Q: The target is a sterol-binding domain protein from Thermotogae: MRKKRRCDMTIREALNKMKERFDPEKLAGFEGTFAFEIRDGDPESFAISVKDGSLTIKEEEEAEDANCKIITDLDTFEAIMDGRKSAVTAFMLGKLKVKGDMNYAIRMNSIFFE

The starting nanobody, numbered sequentially along its chain, is: EVQLQASGGGFVQPGGSLRLSCAASGYIGNIYMIGWFRQAPGKEREFVSAIYWENPGITYYADSVKGRFTISRDNSKNTVYLQMNSLRAEDTATYYCAPGYSDDDDDDDDEYAYWGQGTQVTVSS

Co-folded model of the target and the binder:
Amino acid sequence: MRKKRRCDMTIREALNKMKERFDPEKLAGFEGTFAFEIRDGDPESFAISVKDGSLTIKEEEEAEDANCKIITDLDTFEAIMDGRKSAVTAFMLGKLKVKGDMNYAIRMNSIFFE
Amino acid sequence: EVQLQASGGGFVQPGGSLRLSCAASGYIGNIYMIGWFRQAPGKEREFVSAIYWENPGITYYADSVKGRFTISRDNSKNTVYLQMNSLRAEDTATYYCAPGYSDDDDDDDDEYAYWGQGTQVTVSS
Repeated sequence: MRKKRRCDMTIREALNKMKERFDPEKLAGFEGTFAFEIRDGDPESFAISVKDGSLTIKEEEEAEDANCKIITDLDTFEAIMDGRKSAVTAFMLGKLKVKGDMNYAIRMNSIFFE
Repeated sequence: EVQLQASGGGFVQPGGSLRLSCAASGYIGNIYMIGWFRQAPGKEREFVSAIYWENPGITYYADSVKGRFTISRDNSKNTVYLQMNSLRAEDTATYYCAPGYSDDDDDDDDEYAYWGQGTQVTVSS
């Protein structure tokens, strides 16, 4: 028996990978707040704010003013952060949902995962 | 609800070309993307390409088809095309087009949208 299914990647490690992927010049002039709900994540809810060429992590309570919300599970989120699955594929298959302004999600994908 | 009809498949030799069509009808208000997937027998369905519905020119390709396939949209016909050039044997599959939705309703089940019948592409000498 076993239930030893646990994620090897924390949300903090995933966010550090996102920071490594962005080009500050691509972020110039872009501002936005992205709420995340990650089933089985730790934390399960958080937000990322992009402002003045920098990226910060915010508490869930500040996510209420987010431009869009990304909803997925931890396995999918980790696969995307690890480059094993594209965010577009996850979206088309219904494994990742976007609420709010889709243009922000498209821009985030372009900045961080292409 | 939207209905998508894929067509344009056929038999070609390696190096040949085909153009697939995906005609959309019904309600399209929630569609943010239309994409192509393919599935060969015994394999999982594989992403091929997608195009953003409302803004021109935002496209995505799987690495295996980049440079050979071109997705496009005809605004006047509610139709998305997949131009497939330099076809190879590994491109043999049934091709499906599928919508990408904005999910504003949280009570949806995890079940995939019905993608309709696909169109068969066979690349063989």

A: All structures and binding outcomes here are computed predictions, and none has been measured.

Q: The first variant changes G to L at position 100 and D to E at position 103, in the binder's CDR3. G100 grazes target F91 and M92, while D103 rests against target K97. What is the predicted binding outcome?

A: Severely impaired binding, with no reliable pose. Leucine may crowd the target helix, but neither edit is tested alone. The starting design remains the incumbent.

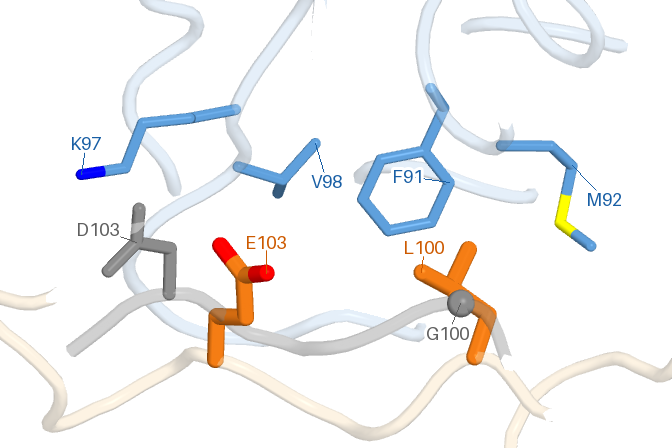
The edits at positions 100 and 103 near target F91, M92, K97 and V98, with old side chains gray, new ones orange and target residues blue. The close-ups each come from a single predicted structure, whose polar contacts are dashed; the text follows the consensus of the predictions, so the two can differ.

Q: What is the net effect of G to F at position 35, a CDR1 residue that brushes target M92?

A: A large predicted loss in binding, and no convincing placement. Glycine has no side chain, so it probably leaves room that an aromatic ring overfills.

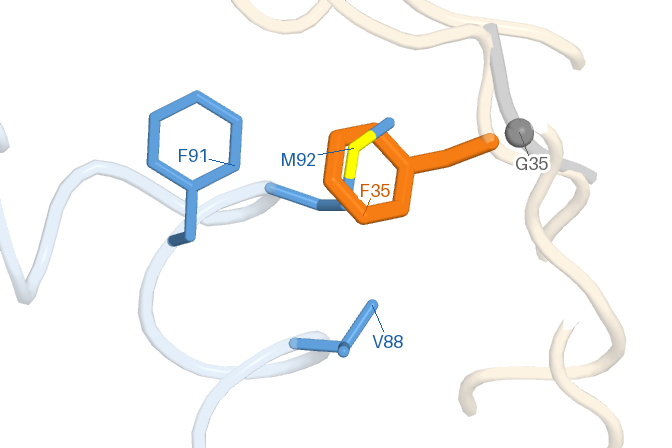
G to F at position 35, overlaid on the incumbent's pose beside target V88, F91 and M92.

Q: Binder Y112, in CDR3, lies against target L93. Is complex formation favoured by Y to W at position 112?

A: It is predicted to be unaffected. Tryptophan makes no lasting contact, suggesting that the tyrosine's packing is dispensable. The incumbent stays.

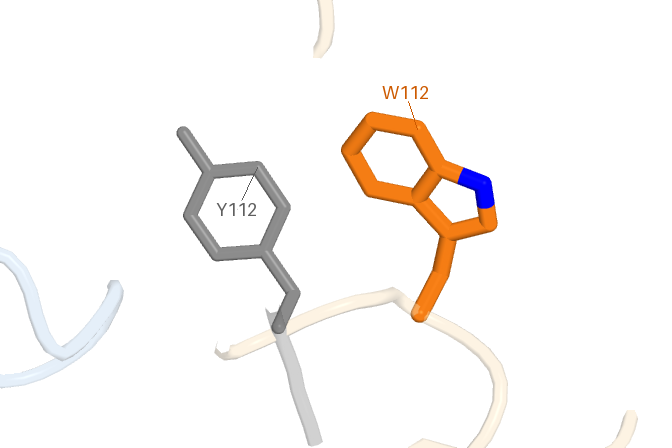
Y to W at position 112, with no target residue near enough to draw.

Q: How does binding respond to E to D at position 111, a CDR3 residue with no consistent target contact?

A: It is essentially unchanged in the model. Aspartate also stays clear of the target. Binder D106 loses its salt bridge to target K99, at no evident cost.

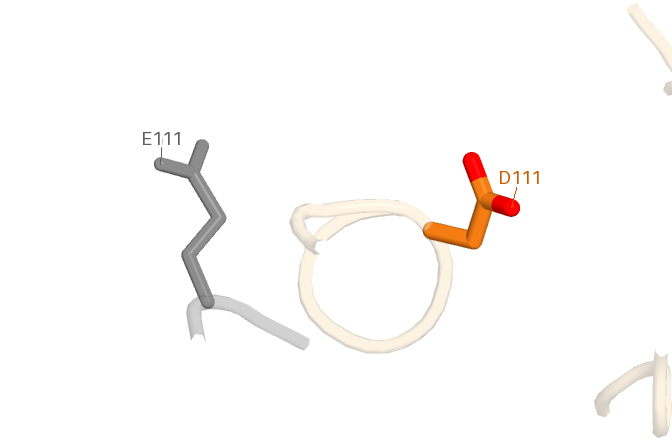
E to D at position 111, with no target residue nearby.

Q: What is the net effect of A to L at position 50 in CDR2, plus P to V at position 99 in CDR3? A50 skims target V88, and P99 skims target M92.

A: A large predicted loss, with no dependable pose. Leucine may be too bulky, or removing proline may loosen the base of CDR3.

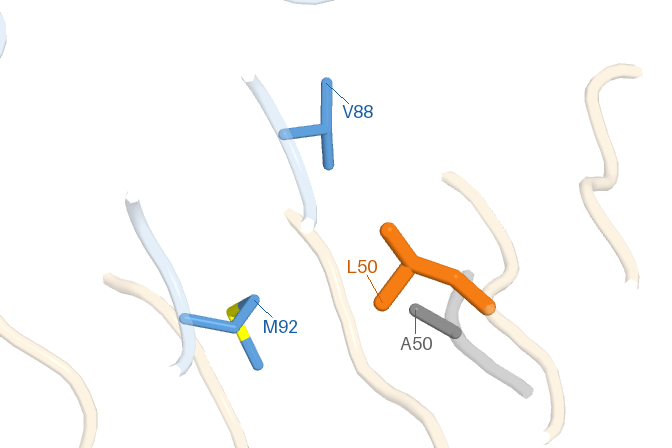
A to L at position 50, near target V88 and M92.

Q: The next variant has Y to F at position 32, D to Y at position 107 and D to L at position 108. Y32, in CDR1, packs against target M102. In CDR3, D107 has no regular partner and D108 grazes target K97. Is complex formation favoured?

A: It is predicted to be favoured, and this becomes the incumbent. F32 meets target F91 as well as M102, and Y107 forms a backbone hydrogen bond with target K97. L108 settles against target R39, I71, T72, D73 and K95. Added nonpolar packing on both the helices and the sheet plausibly helps, though the edits share the credit.

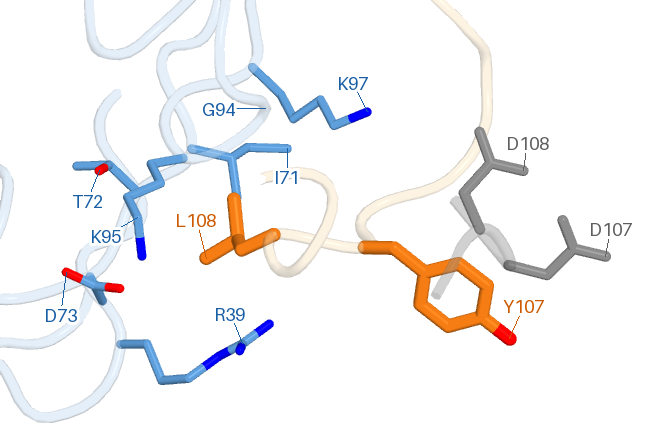
D to Y at position 107 and D to L at position 108, with target R39, I71, T72, D73, K95 and K97.

Q: What is the outcome of G to A at position 35, beside target M92, with L to P at position 108, on that sheet patch?

A: Predicted binding is greatly impaired, and the pose moves. A35 presses on target M92, while P108 leaves the surface. Binder Y114 gains a hydrogen bond to the backbone of target M92, but the salt bridge from binder D106 to target K99 breaks. Crowding at 35 or lost packing at 108 could be responsible.

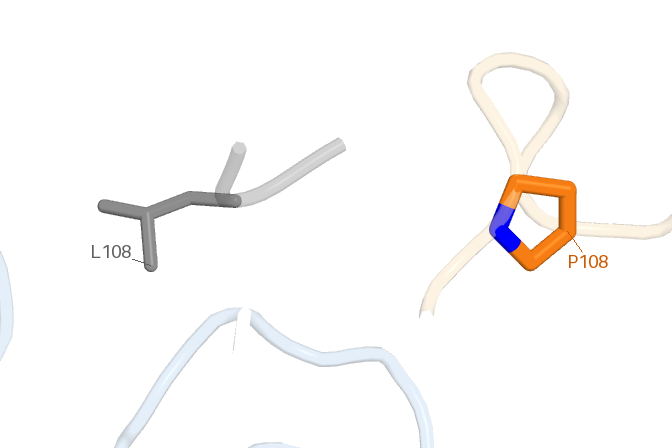
L to P at position 108, with no target residue within drawing range.

Q: What is the net effect of Y to E at position 107 and A to R at position 113, both in CDR3? Y107 has its backbone bond to target K97, and A113 has no stable contact.

A: A predicted net gain, giving a new incumbent. E107 lightly touches target R39 and K97, and binder L108 now also packs against K97. Glutamate may suit these basic neighbours, yet R113 brings a like charge close to K97, so the contacts do not fully explain the gain.

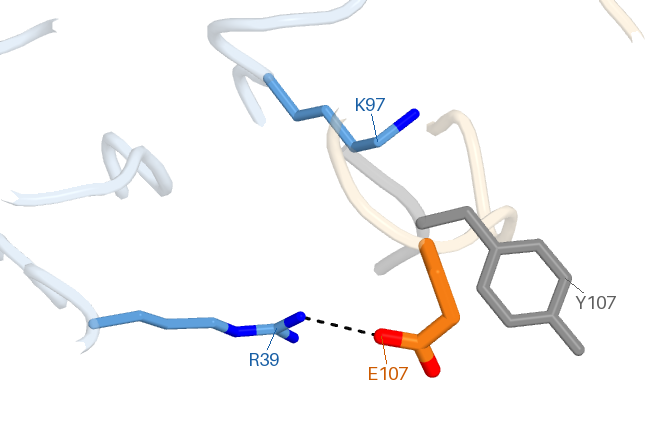
Y to E at position 107, beside target R39 and K97.

Q: Binder E111 still has no steady partner. Does E to D at position 111 favour complex formation in this background?

A: Formation is again predicted to be unaffected. D111 merely brushes target L93, so the length of this acid seems to matter little.

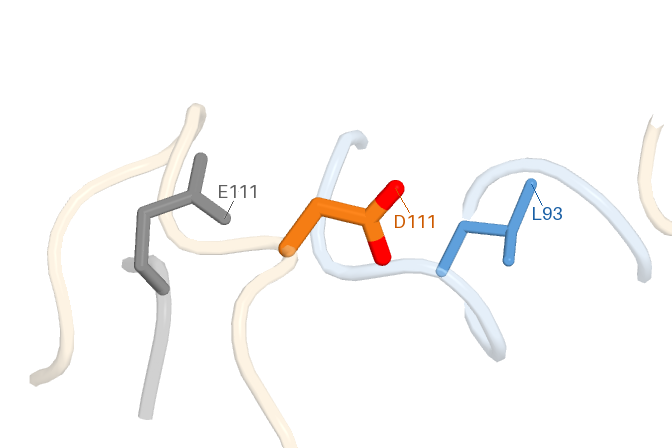
E to D at position 111, near target L93.

Q: How does binding fare with G to R at position 35 and L to V at position 108? G35 borders target M92, and L108 lies on target R39, I71, T72, D73 and K97.

A: It is heavily impaired in the prediction, with no credible pose. Every variant replacing G35 fares badly, which suggests a tight space, although valine's shorter reach may contribute.

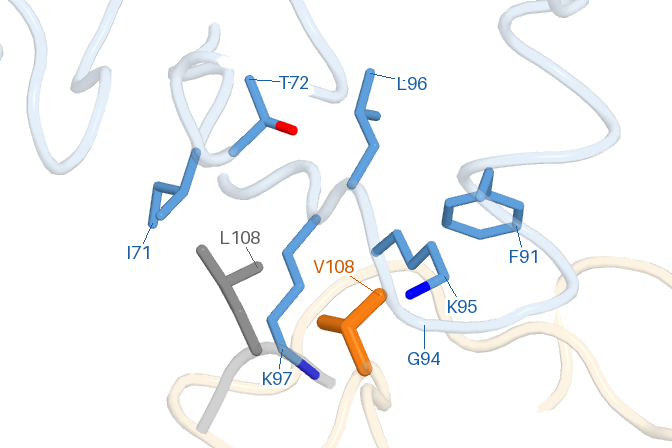
L to V at position 108, overlaid on the incumbent's pose near target I71, T72, K95 and K97.

Q: What is the net effect of D to N at position 103, which now grazes target V98 and K99?

A: No net effect is predicted. N103 hydrogen-bonds backbone to backbone with target V98, and also bonds to the backbone of target G100. These bonds may simply replace bonds to water.

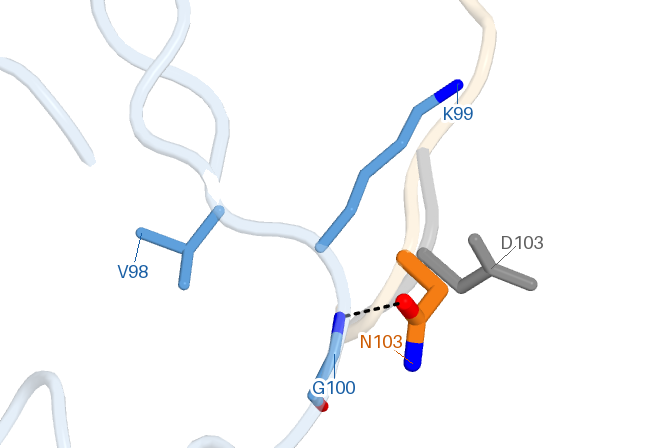
D to N at position 103, with target V98, K99 and G100.

Q: Binder Y101, in CDR3, just reaches target F91. Is complex formation favoured by Y to L at position 101?

A: The prediction leans neither way. Leucine keeps that faint contact. Binder D105 gains a backbone bond and a salt bridge to target K97, and binder D106 a backbone bond to target R39. Binder D104 and L108 stop packing on K97, so the changes may cancel.

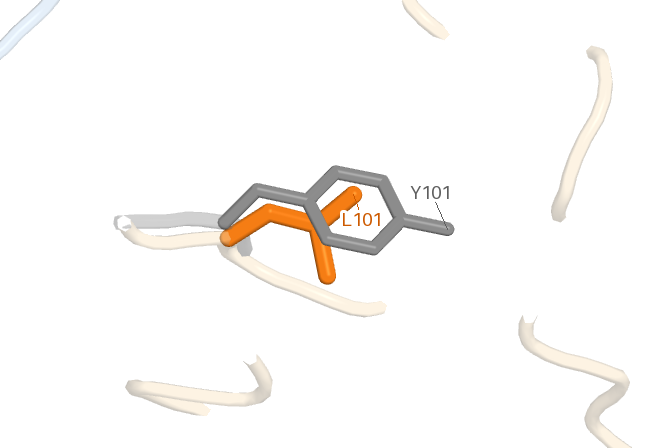
Y to L at position 101, with no target residue close enough to show.

Q: What is the outcome of Y to V at position 52, where the CDR2 tyrosine leans on target I106?

A: Improved predicted binding, making this the incumbent. Valine only skims I106. Binder D105 gains a backbone bond to target K97 and binder D106 packs against target I71, while binder M33 and L108 stop packing on target V88 and K97, respectively. Removing the ring may let the binder seat more comfortably.

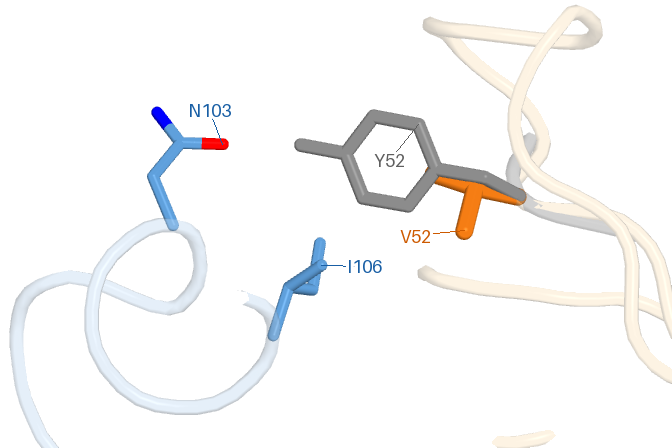
Y to V at position 52, beside target N103 and I106.

Q: What is the net effect of S to K at position 102, E to Y at position 107 and E to D at position 111? Of these CDR3 residues, only E107 now has a steady contact, a backbone bond to target K97.

A: No net effect is expected. K102 packs against target M102, binder D103 bonds to the backbone of target G100, and D111 stays unengaged. Y107 keeps the bond to K97, which suggests that this contact depends little on the side chain.

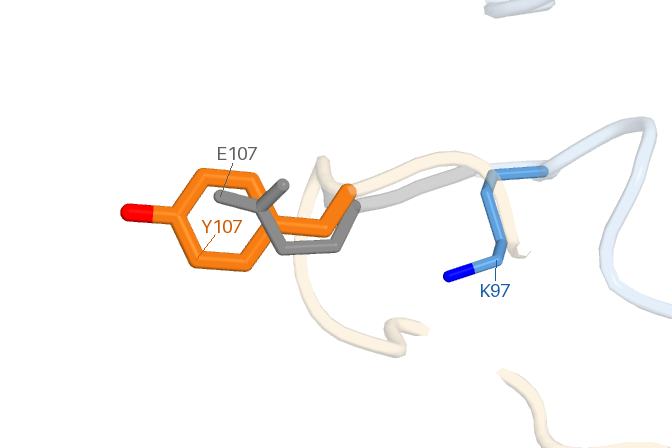
E to Y at position 107, next to target K97.

Q: Is complex formation favoured by I to T at position 28, a CDR1 residue with no lasting target contact?

A: It is unaffected in the model, probably because threonine also stays off the interface. Binder Y60 picks up target E114 without evident benefit.

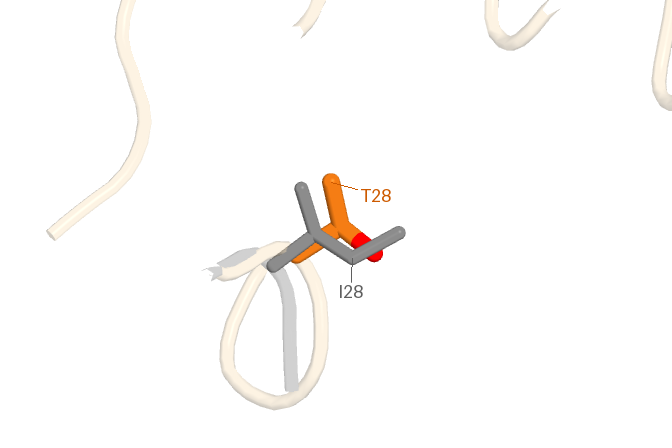
I to T at position 28, with no target residue in range.

Q: Binder D106 has a backbone bond to target R39, packing against I71 and a salt bridge to K99. What is the outcome of D to N at position 106?

A: Predicted binding is about the same. Asparagine keeps only a hydrogen bond to target K99, so the charge appears dispensable here.

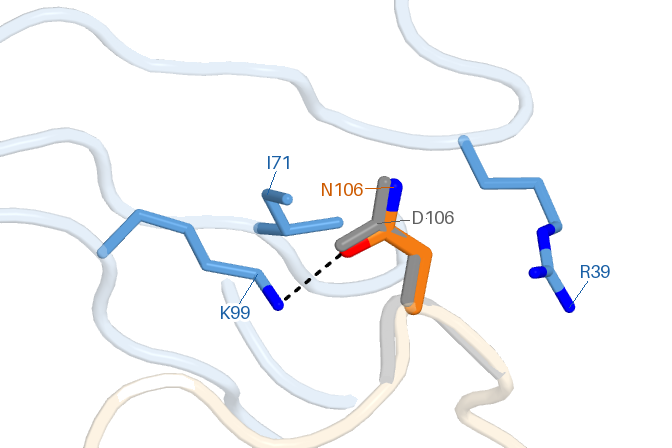
D to N at position 106, with target R39, I71 and K99.

Q: Which design is best overall?

A: The incumbent that introduces V52: EVQLQASGGGFVQPGGSLRLSCAASGYIGNIFMIGWFRQAPGKEREFVSAIVWENPGITYYADSVKGRFTISRDNSKNTVYLQMNSLRAEDTATYYCAPGYSDDDDELDDEYRYWGQGTQVTVSS

It differs from the start at F32, V52, E107, L108 and R113. Its predicted binding is far better, though confidence in the interface is only moderate.

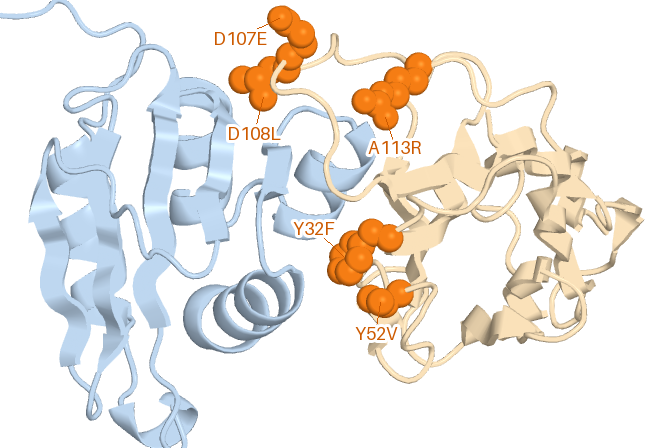
The whole complex, with the target pale blue, the binder pale orange and side chains that differ from the start as orange spheres.

Q: What does this target want from a binder?

A: The predictions favour hydrophobic cover for target V88, T89, F91, M92, L93, M102 and I106. This comes from binder F32, M33 and I58, and framework residues F37, F47, Y60 and W115. At position 52, valine is preferred to tyrosine.

Along the target's sheet, they favour a CDR3 whose acidic residues, 104 to 107 and 109, make backbone bonds with target R39, G94, K95, K97 and K99. Salt bridges to K97 and K99 accompany these, although the charge at binder 106 can be spared. Binder L108 adds nonpolar packing around target I71.

They argue against replacing binder G35, especially with anything bulky. Larger residues at binder 50 and 100, loss of P99, and proline or valine at 108 also warrant caution, though each appears only alongside another edit.